# A minibinder against a Hyphomicrobiales cupin

The binder covers a patch of loops rich in proline and histidine, together with neighbouring helical segments that carry acidic and nonpolar side chains. This surface belongs to the target, a cupin domain-containing protein from Hyphomicrobiales.

Target sequence: MPDTLFDWDKIEPRTVIPGFHGRFIHSGAMTFVLWRIEAGAALPLHSHPHEQVVHQFEGELEVTVNGLTTVLKPGMVAVVPPNTAHSGRALTECRTMDVFHPLREDYRTGAPSVLQQAMAE

Starting binder: MIEKAKKYIKRLEEDLEFAEFVLKNIDDKDKLKEILEEQEKRYNYPVKEKLDNGDLEKLKKELRFFAKISALDSEIEIKVYKKKLEELEKEEQ

Folding the sequences together gives this model.
């Protein structure tokens, strides 16, 4: 049976790529990642089949979706449709939550994620 | 349910095929236009902005990275969803 109650404070962060330190929760259908993103850290332009919702809690995160750039400030939310080119850059240190549907299998296994594998070259 | 899974797998297989085409052909001058047009169509990639502002070799590097991500994601999702489809088809029997 899947767990139904989680506490972010009891989950150890892991570094996925330089400057991105995430805590992970997987439900039956979704993946939640609570990020601490270092100022200046960036994620290159990419896409994935998952819909992604970016919820900004602290700091300013520059997000580009469909070639349109917006700065997410605390309280703002961005929706990235499936298969849509997007990128991000932290203007300050950020606390940000990503929600993916369907579940990110590469994050669930704990093995090197797709991002880690692609950047290791 | 079954039809949704099949459609999802089909798109993933198309994405994987395109990603492999990009990785194989990105240095082929005769294929570059086709690659850029499909990239924009499939992903809303900002091709015009990149061409107007960019170093071509930088754009190729970015496209290789994009394609590698897409291939890796597609491979994982195809495996997961083909197994899911198999189970759904057994339940109908």
């Amino acid at each position: 049976m899947p767990d139904t109650l989680f506490d972010w404070d009891k989950i150890e962060p892991r570094t996925v790529i330089p400057g991105f330190h995430g805590r992970f929760i997987h439900s039956g259908a979704m993946t939640f990642v609570l990020w601490r993103i270092e100022a200046g850290a960036a994620l290159p332009l990419h896409s994935h089949p998952h819909e992604q919702v970016v919820h900004q809690f602290e700091g300013e995160l520059e997000v580009t979706v469909n070639g349109l750039t917006t700065v997410l400030k605390p309280g703002m939310v961005a929706v990235v449709p499936p298969n849509t080119a997007h990128s991000g850059r932290a203007l300050t240190e950020c606390r940000t939550m990503d929600v993916f549907h369907p579940l990110r299998e590469d994050y669930r296994t704990g093995a090197p994620s797709v991002l880690q594998q692609a950047m290791a070259e | 349910m079954i039809e949704k899974a099949k459609k999802y797998i089909k798109r993933l297989e198309e994405d994987l095929e395109f990603a492999e085409f990009v990785l194989k052909n990105i240095d082929d001058k005769d294929k570059l236009k086709e690659i850029l047009e499909e990239q924009e169509k499939r992903y809303n990639y900002p091709v015009k902005e990149k061409l107007d502002n960019g170093d071509l070799e930088k754009l190729k590097k970015e496209l290789r990275f994009f394609a590698k991500i897409s291939a890796l994601d597609s491979e994982i999702e195809i495996k997961v969803y083909k197994k899911k489809l198999e189970e759904l088809e057994k339940e109908e029997q």

The 93-residue binder makes contact mainly through helix 4, helped by helix 1, helix 2 and the loop after it. All structures and outcomes here are computed predictions, untested by experiment. Each trial makes substitutions in the template, the best binder so far, and is compared with it.

## Helix 4 and its flanking contacts

Q: Binder D73, in helix 4, rests against target P49 and V114, close to target D106. What does D73N do?

A: It brings a predicted gain and enters the template. N73 keeps both packing contacts and adds target H48, while binder Y8 reaches target P102. The neutral amide probably relieves repulsion from target D106 while preserving the side chain's shape.

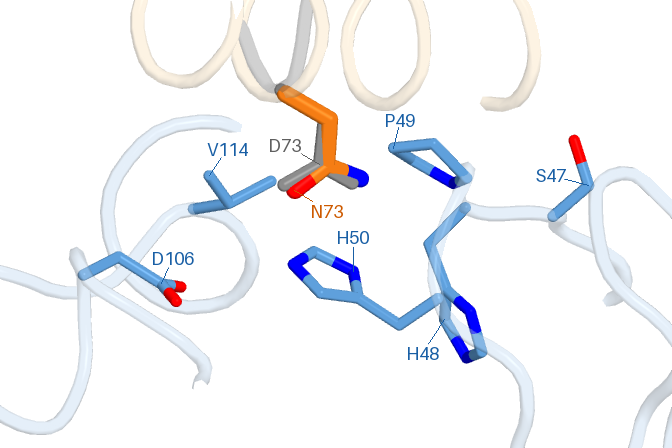
D73N among target H48, P49, D106 and V114, with the old side chain gray, the new one orange and target residues blue. These views use one predicted model apiece and draw its polar contacts as dashes; the discussion ignores those that don't recur across predictions.

Q: Binder R42 grazes target N83, and binder L72 lies against target V114 and Q117. How does R42N with L72P fare?

A: Predicted binding is far weaker, and the template stays. No reliable bound arrangement emerges. Proline may disrupt helix 4, although its effect is not isolated.

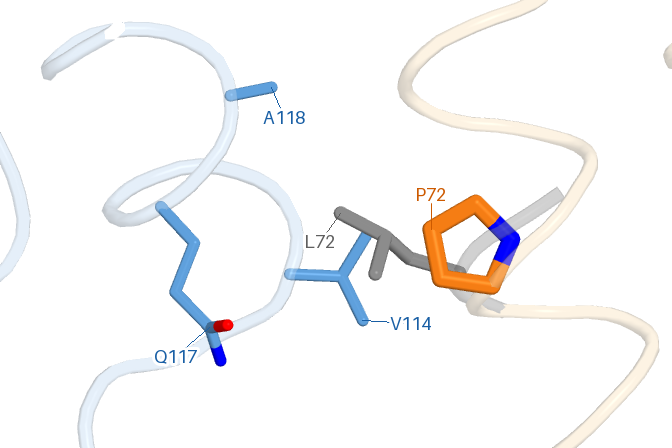
L72P beside target V114, Q117 and A118.

Q: Binder R11, in helix 1, touches target N83, while E77, in helix 4, hydrogen-bonds to target H50. What follows from R11H with E77L?

A: The pair comes out far behind in the prediction and is dropped. The binder cannot be placed with confidence, perhaps because leucine offers target H50 no polar partner.

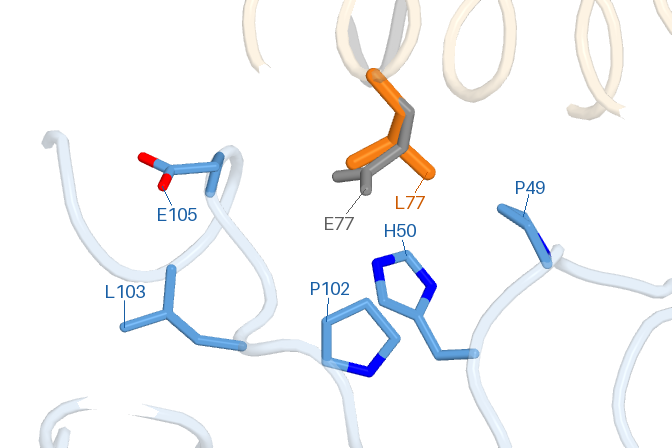
E77L overlaid on the template's pose, near target P49, H50 and E105.

Q: Binder R11 meets target N83, and binder Y81 meets target P102. What about R11Y with Y81Q?

A: Predicted affinity is lower, so neither is kept. Y11 hydrogen-bonds to target N83, but Q81 has no lasting contact, and binder Y8 leaves target P49 and P102. The lost packing may outweigh the new bond.

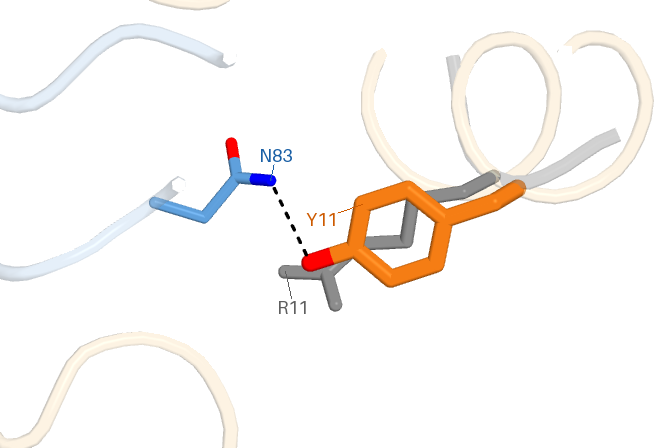
R11Y next to target N83.

## The middle of helix 4 and nearby aromatic residues

Q: Binder K68 touches target A118 and forms a salt bridge with target E121. Binder I69 contacts target H46, V114, L115 and A118. What do K68R and I69V do?

A: Predicted binding is stronger, and both join the template. R68 keeps the salt bridge and also lies against target E121, while V69 retains only target H46 and V114. Arginine's broad charged group or valine's smaller bulk may fit better, but the trial cannot separate them.

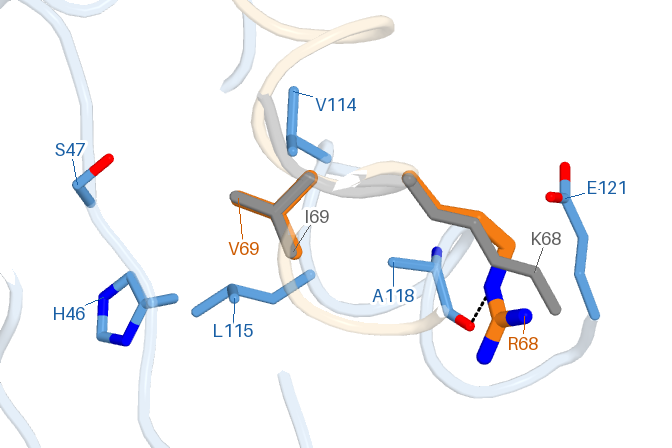
K68R and I69V with target H46, V114, L115, A118 and E121.

Q: Binder F66 nestles among target L45, H46, S47 and A85, and binder E77 touches target H50. How does F66A with E77F compare?

A: The predicted loss is large, and the template stands. The binding geometry becomes uncertain. Removing a packed ring and placing a bulky nonpolar group beside target H50 could each contribute.

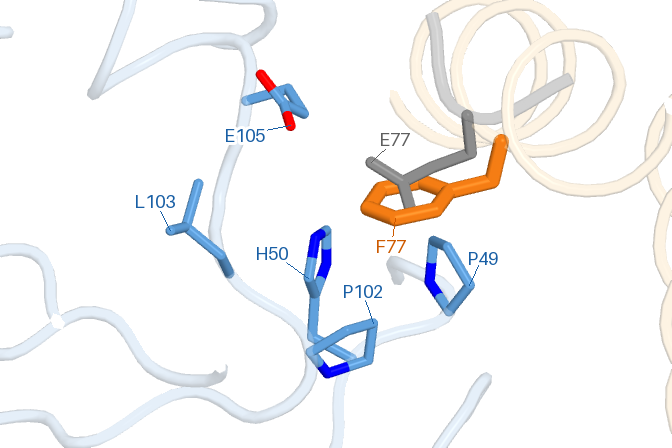
E77F near target P49, H50, P102 and E105.

Q: Y45, in the binder's loop, touches target L45, and binder N73 contacts target P49 and V114. What happens with Y45W and N73S?

A: Predicted affinity is much lower, and both are discarded. W45 still touches target L45, but binder P46 shifts from there to target G67, and S73 loses target P49. Serine may be too short, or tryptophan may displace the loop.

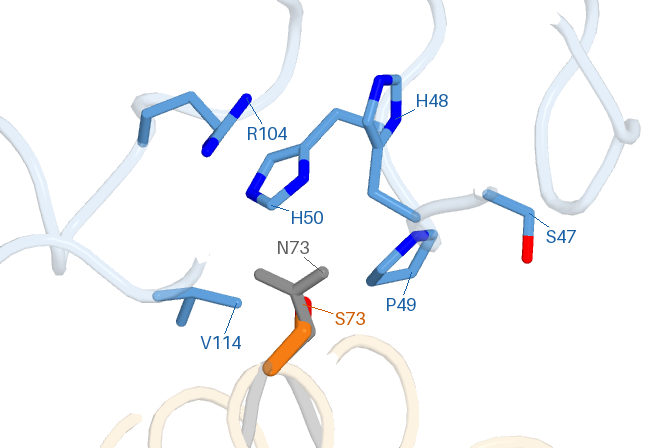
N73S among target H48, P49 and V114.

Q: Binder I26 sits in a loop without steady target contact. Y43, in helix 2, touches target N83 and shares a backbone hydrogen bond with target A85. What comes of I26V with Y43F?

A: This pair comes out ahead in the prediction and is carried forward. F43 preserves both interactions, while binder N44 loses its hydrogen bond to target N66. These contacts do not explain the gain.

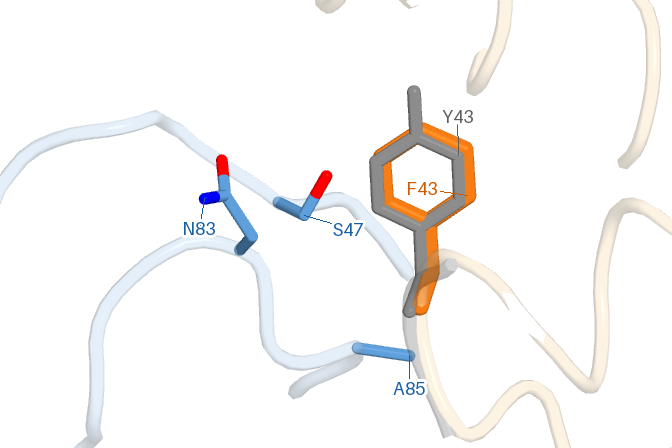
Y43F beside target S47, N83 and A85.

Q: Binder F65 spans target P44, A118 and M119, while binder F66 meets target L45, H46, S47 and A85. What do F65R and F66W change?

A: They bring a large predicted loss and are dropped. R65 retains only target P44. W66 hydrogen-bonds to target S47, but binder P46 leaves target L45, and binder L72 leaves target A118. Lost nonpolar packing or crowding by tryptophan could be responsible.

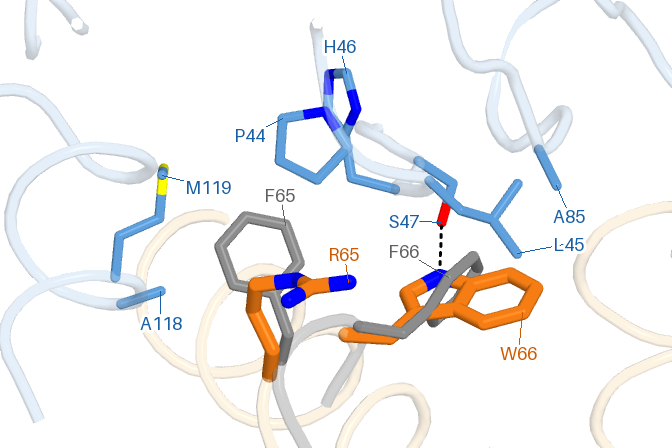
F65R and F66W with target P44, L45, S47, A118 and M119.

Q: With binder F66 in that same niche and binder R68 paired with target E121, how do F66M and R68Y fare?

A: The template stays, as predicted binding is much weaker. The model finds no dependable placement. Methionine lacks the flat ring and tyrosine cannot keep the salt bridge, so either may be at fault.

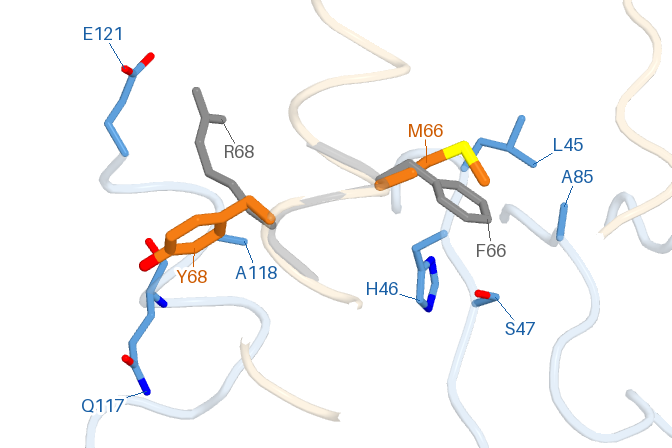
F66M and R68Y overlaid on the template's pose, near target H46, A85 and E121.

## Around target N66, N83 and the helical segments

Q: Binder N44, in the loop, touches target N66, and I76, in helix 4, touches target E105. What about N44L with I76L?

A: Predicted affinity is about the same, and neither is adopted. Both contacts persist, with L44 adding target T84 and L76 adding target D106. Extra nonpolar contact with these polar residues seems to offer little.

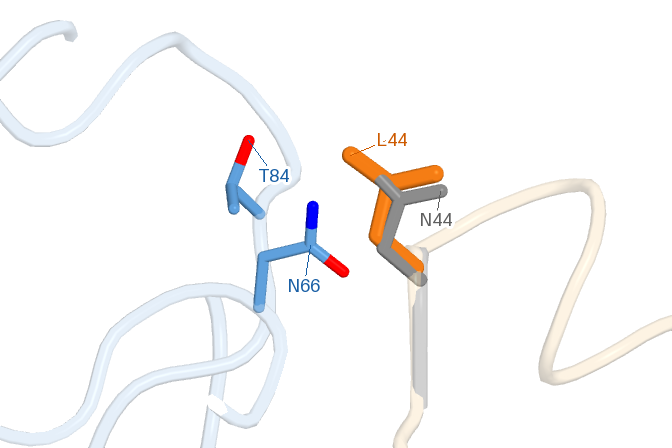
N44L beside target N66 and T84.

Q: Binder L72 covers target V114, Q117 and A118, and binder E77 meets target H50. What results from L72Y with E77D?

A: The prediction comes out roughly level, leaving the template unchanged. Y72 keeps those contacts and hydrogen-bonds to target E121, while D77 only brushes target P49, H50 and E105. The effects may cancel, or both may be small.

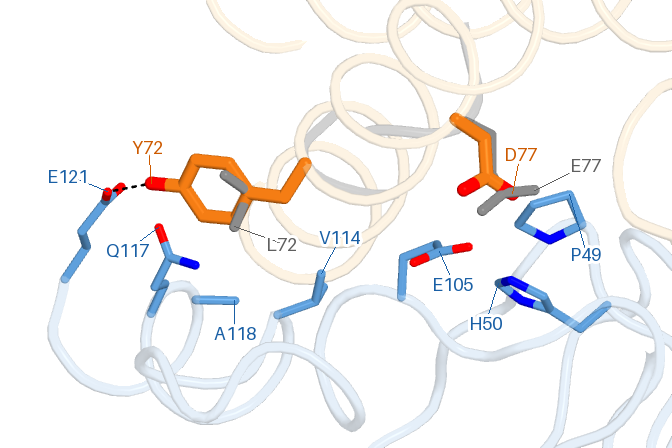
L72Y and E77D with target H50, V114, Q117 and E121.

Q: Binder F43 rests on target N83, its backbone hydrogen-bonded to target A85. What does F43E do?

A: On its own it causes a large predicted loss, so F43 remains. No trustworthy pose is found. Glutamate could make the same backbone bond, which suggests that the ring shared by tyrosine and phenylalanine matters, or that charge is unwelcome here.

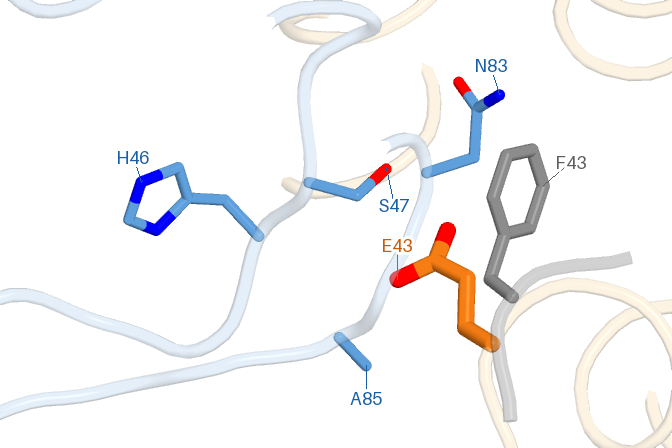
F43E overlaid on the template's pose, near target S47, N83 and A85.

Q: Binder F66 contacts target L45 through S47 and A85, and binder L72 contacts target V114, Q117 and A118. How does F66M with L72F compare?

A: It falls far behind in the prediction and is set aside. The binder docks differently, with M66 on target G40 and A41, and F72 on target P44 and L45. The ring at binder position 66 may help hold the original pose.

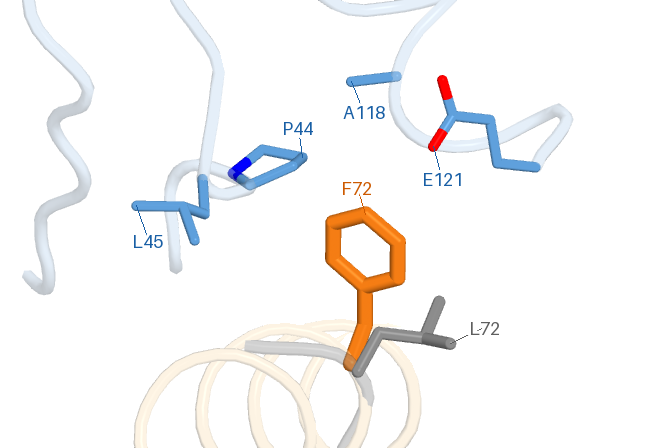
L72F near target P44, L45, A118 and E121, with the two binders superimposed.

## Along the target's P44–H50 loop

Q: Binder N73 touches target H48, P49 and V114. What is the effect of N73T?

A: Predicted binding is weaker, so N73 stays. T73 keeps only target P49, and binder Y81 loses target P102, though some contacts form elsewhere. Short, branched threonine probably lacks asparagine's reach, so neutrality alone seems insufficient.

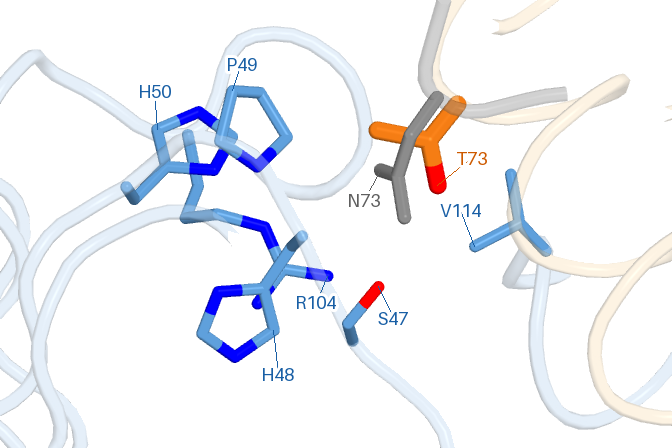
N73T among target H48, P49, H50 and V114.

Q: Binder F66 lies along this loop and target A85, while binder L72 meets target V114, Q117 and A118. What follows from F66L with L72V?

A: Predicted affinity is far lower, and the template holds. The binder shifts, putting L66 on target A41 and A42 and leaving V72 without a stable partner. These smaller side chains may underfill the original site despite being nonpolar.

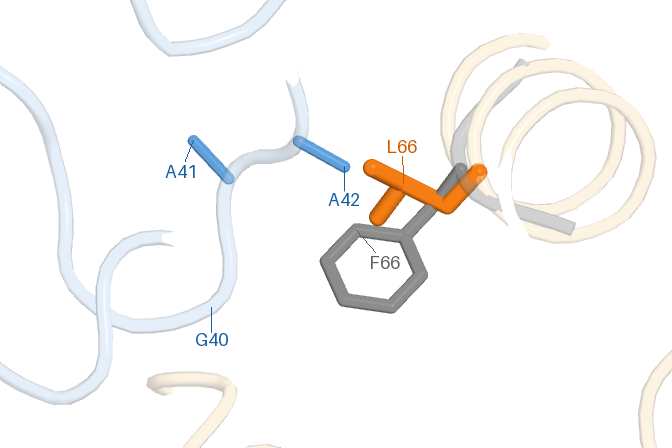
F66L near target G40, A41 and A42, with the two binders superimposed.

Q: Binder L12, in helix 1, presses against target P49. How does L12V fare?

A: The result is a large predicted loss, and L12 is retained. V12 has no steady contact, and binder R11, P46 and E77 lose target N83, L45 and H50, respectively. Leucine's length probably helps seat the wider interface, and valine also suits helices less well.

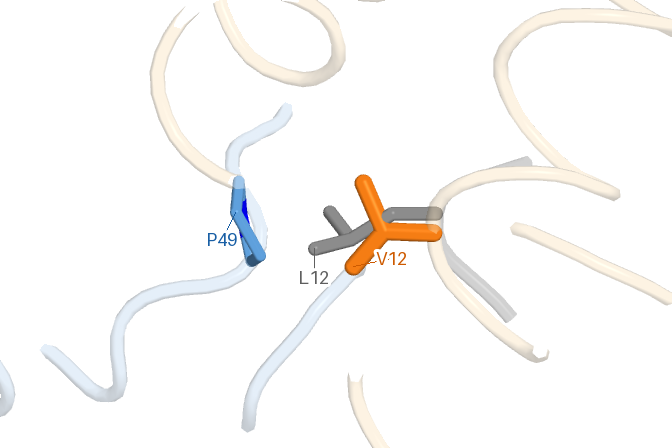
L12V beside target P49.

Q: Binder Y8 touches target P49, and binder E77 touches target H50. What do Y8F and E77L do together?

A: Predicted binding is far weaker, and neither is kept. The binder's position is unresolved. Every trial with a nonpolar residue at binder position 77 fares this way, which points to that site, although each includes another substitution.

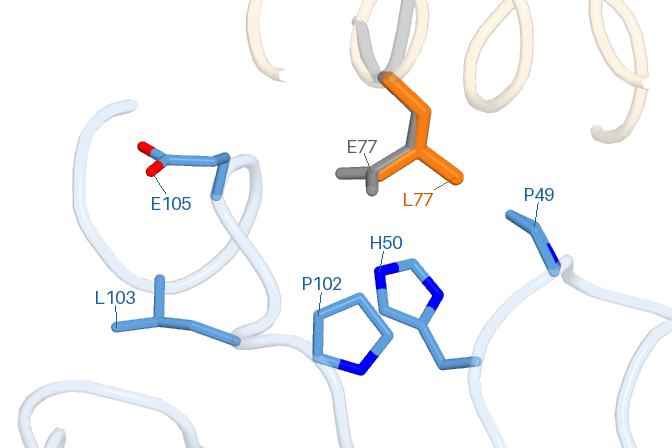
E77L overlaid on the template's pose, near target H50, P102 and E105.

## The whole interface

The best design carries I26V, Y43F, K68R, I69V and D73N. It comes out far ahead of the start in the prediction, with a confidently modelled interface.

Final binder: MIEKAKKYIKRLEEDLEFAEFVLKNVDDKDKLKEILEEQEKRFNYPVKEKLDNGDLEKLKKELRFFARVSALNSEIEIKVYKKKLEELEKEEQ

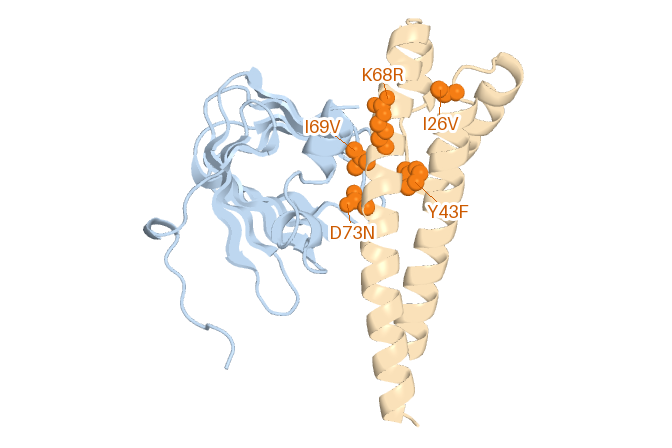
The final complex, with the target pale blue, the binder pale orange and the substituted side chains as orange spheres.

The single substitutions give the firmest guidance. The predictions favor asparagine at binder position 73, neutral near target D106 yet able to reach target P49 and V114. They also favor leucine at 12, against target P49, and an aromatic ring at 43, beside target N83.

Less directly, the paired substitutions favor phenylalanines at binder positions 65 and 66, arginine at 68 facing target E121 together with valine at 69, and an acidic residue at 77 near target H50. Binder positions 44, 72 and 76 appear to tolerate some variation.

In the binder, the predictions argue against negative charge at 43 or 73 and shorter side chains at 12 or 73. More tentatively, they disfavor replacing F66, putting a nonpolar residue at 77, or introducing proline into helix 4.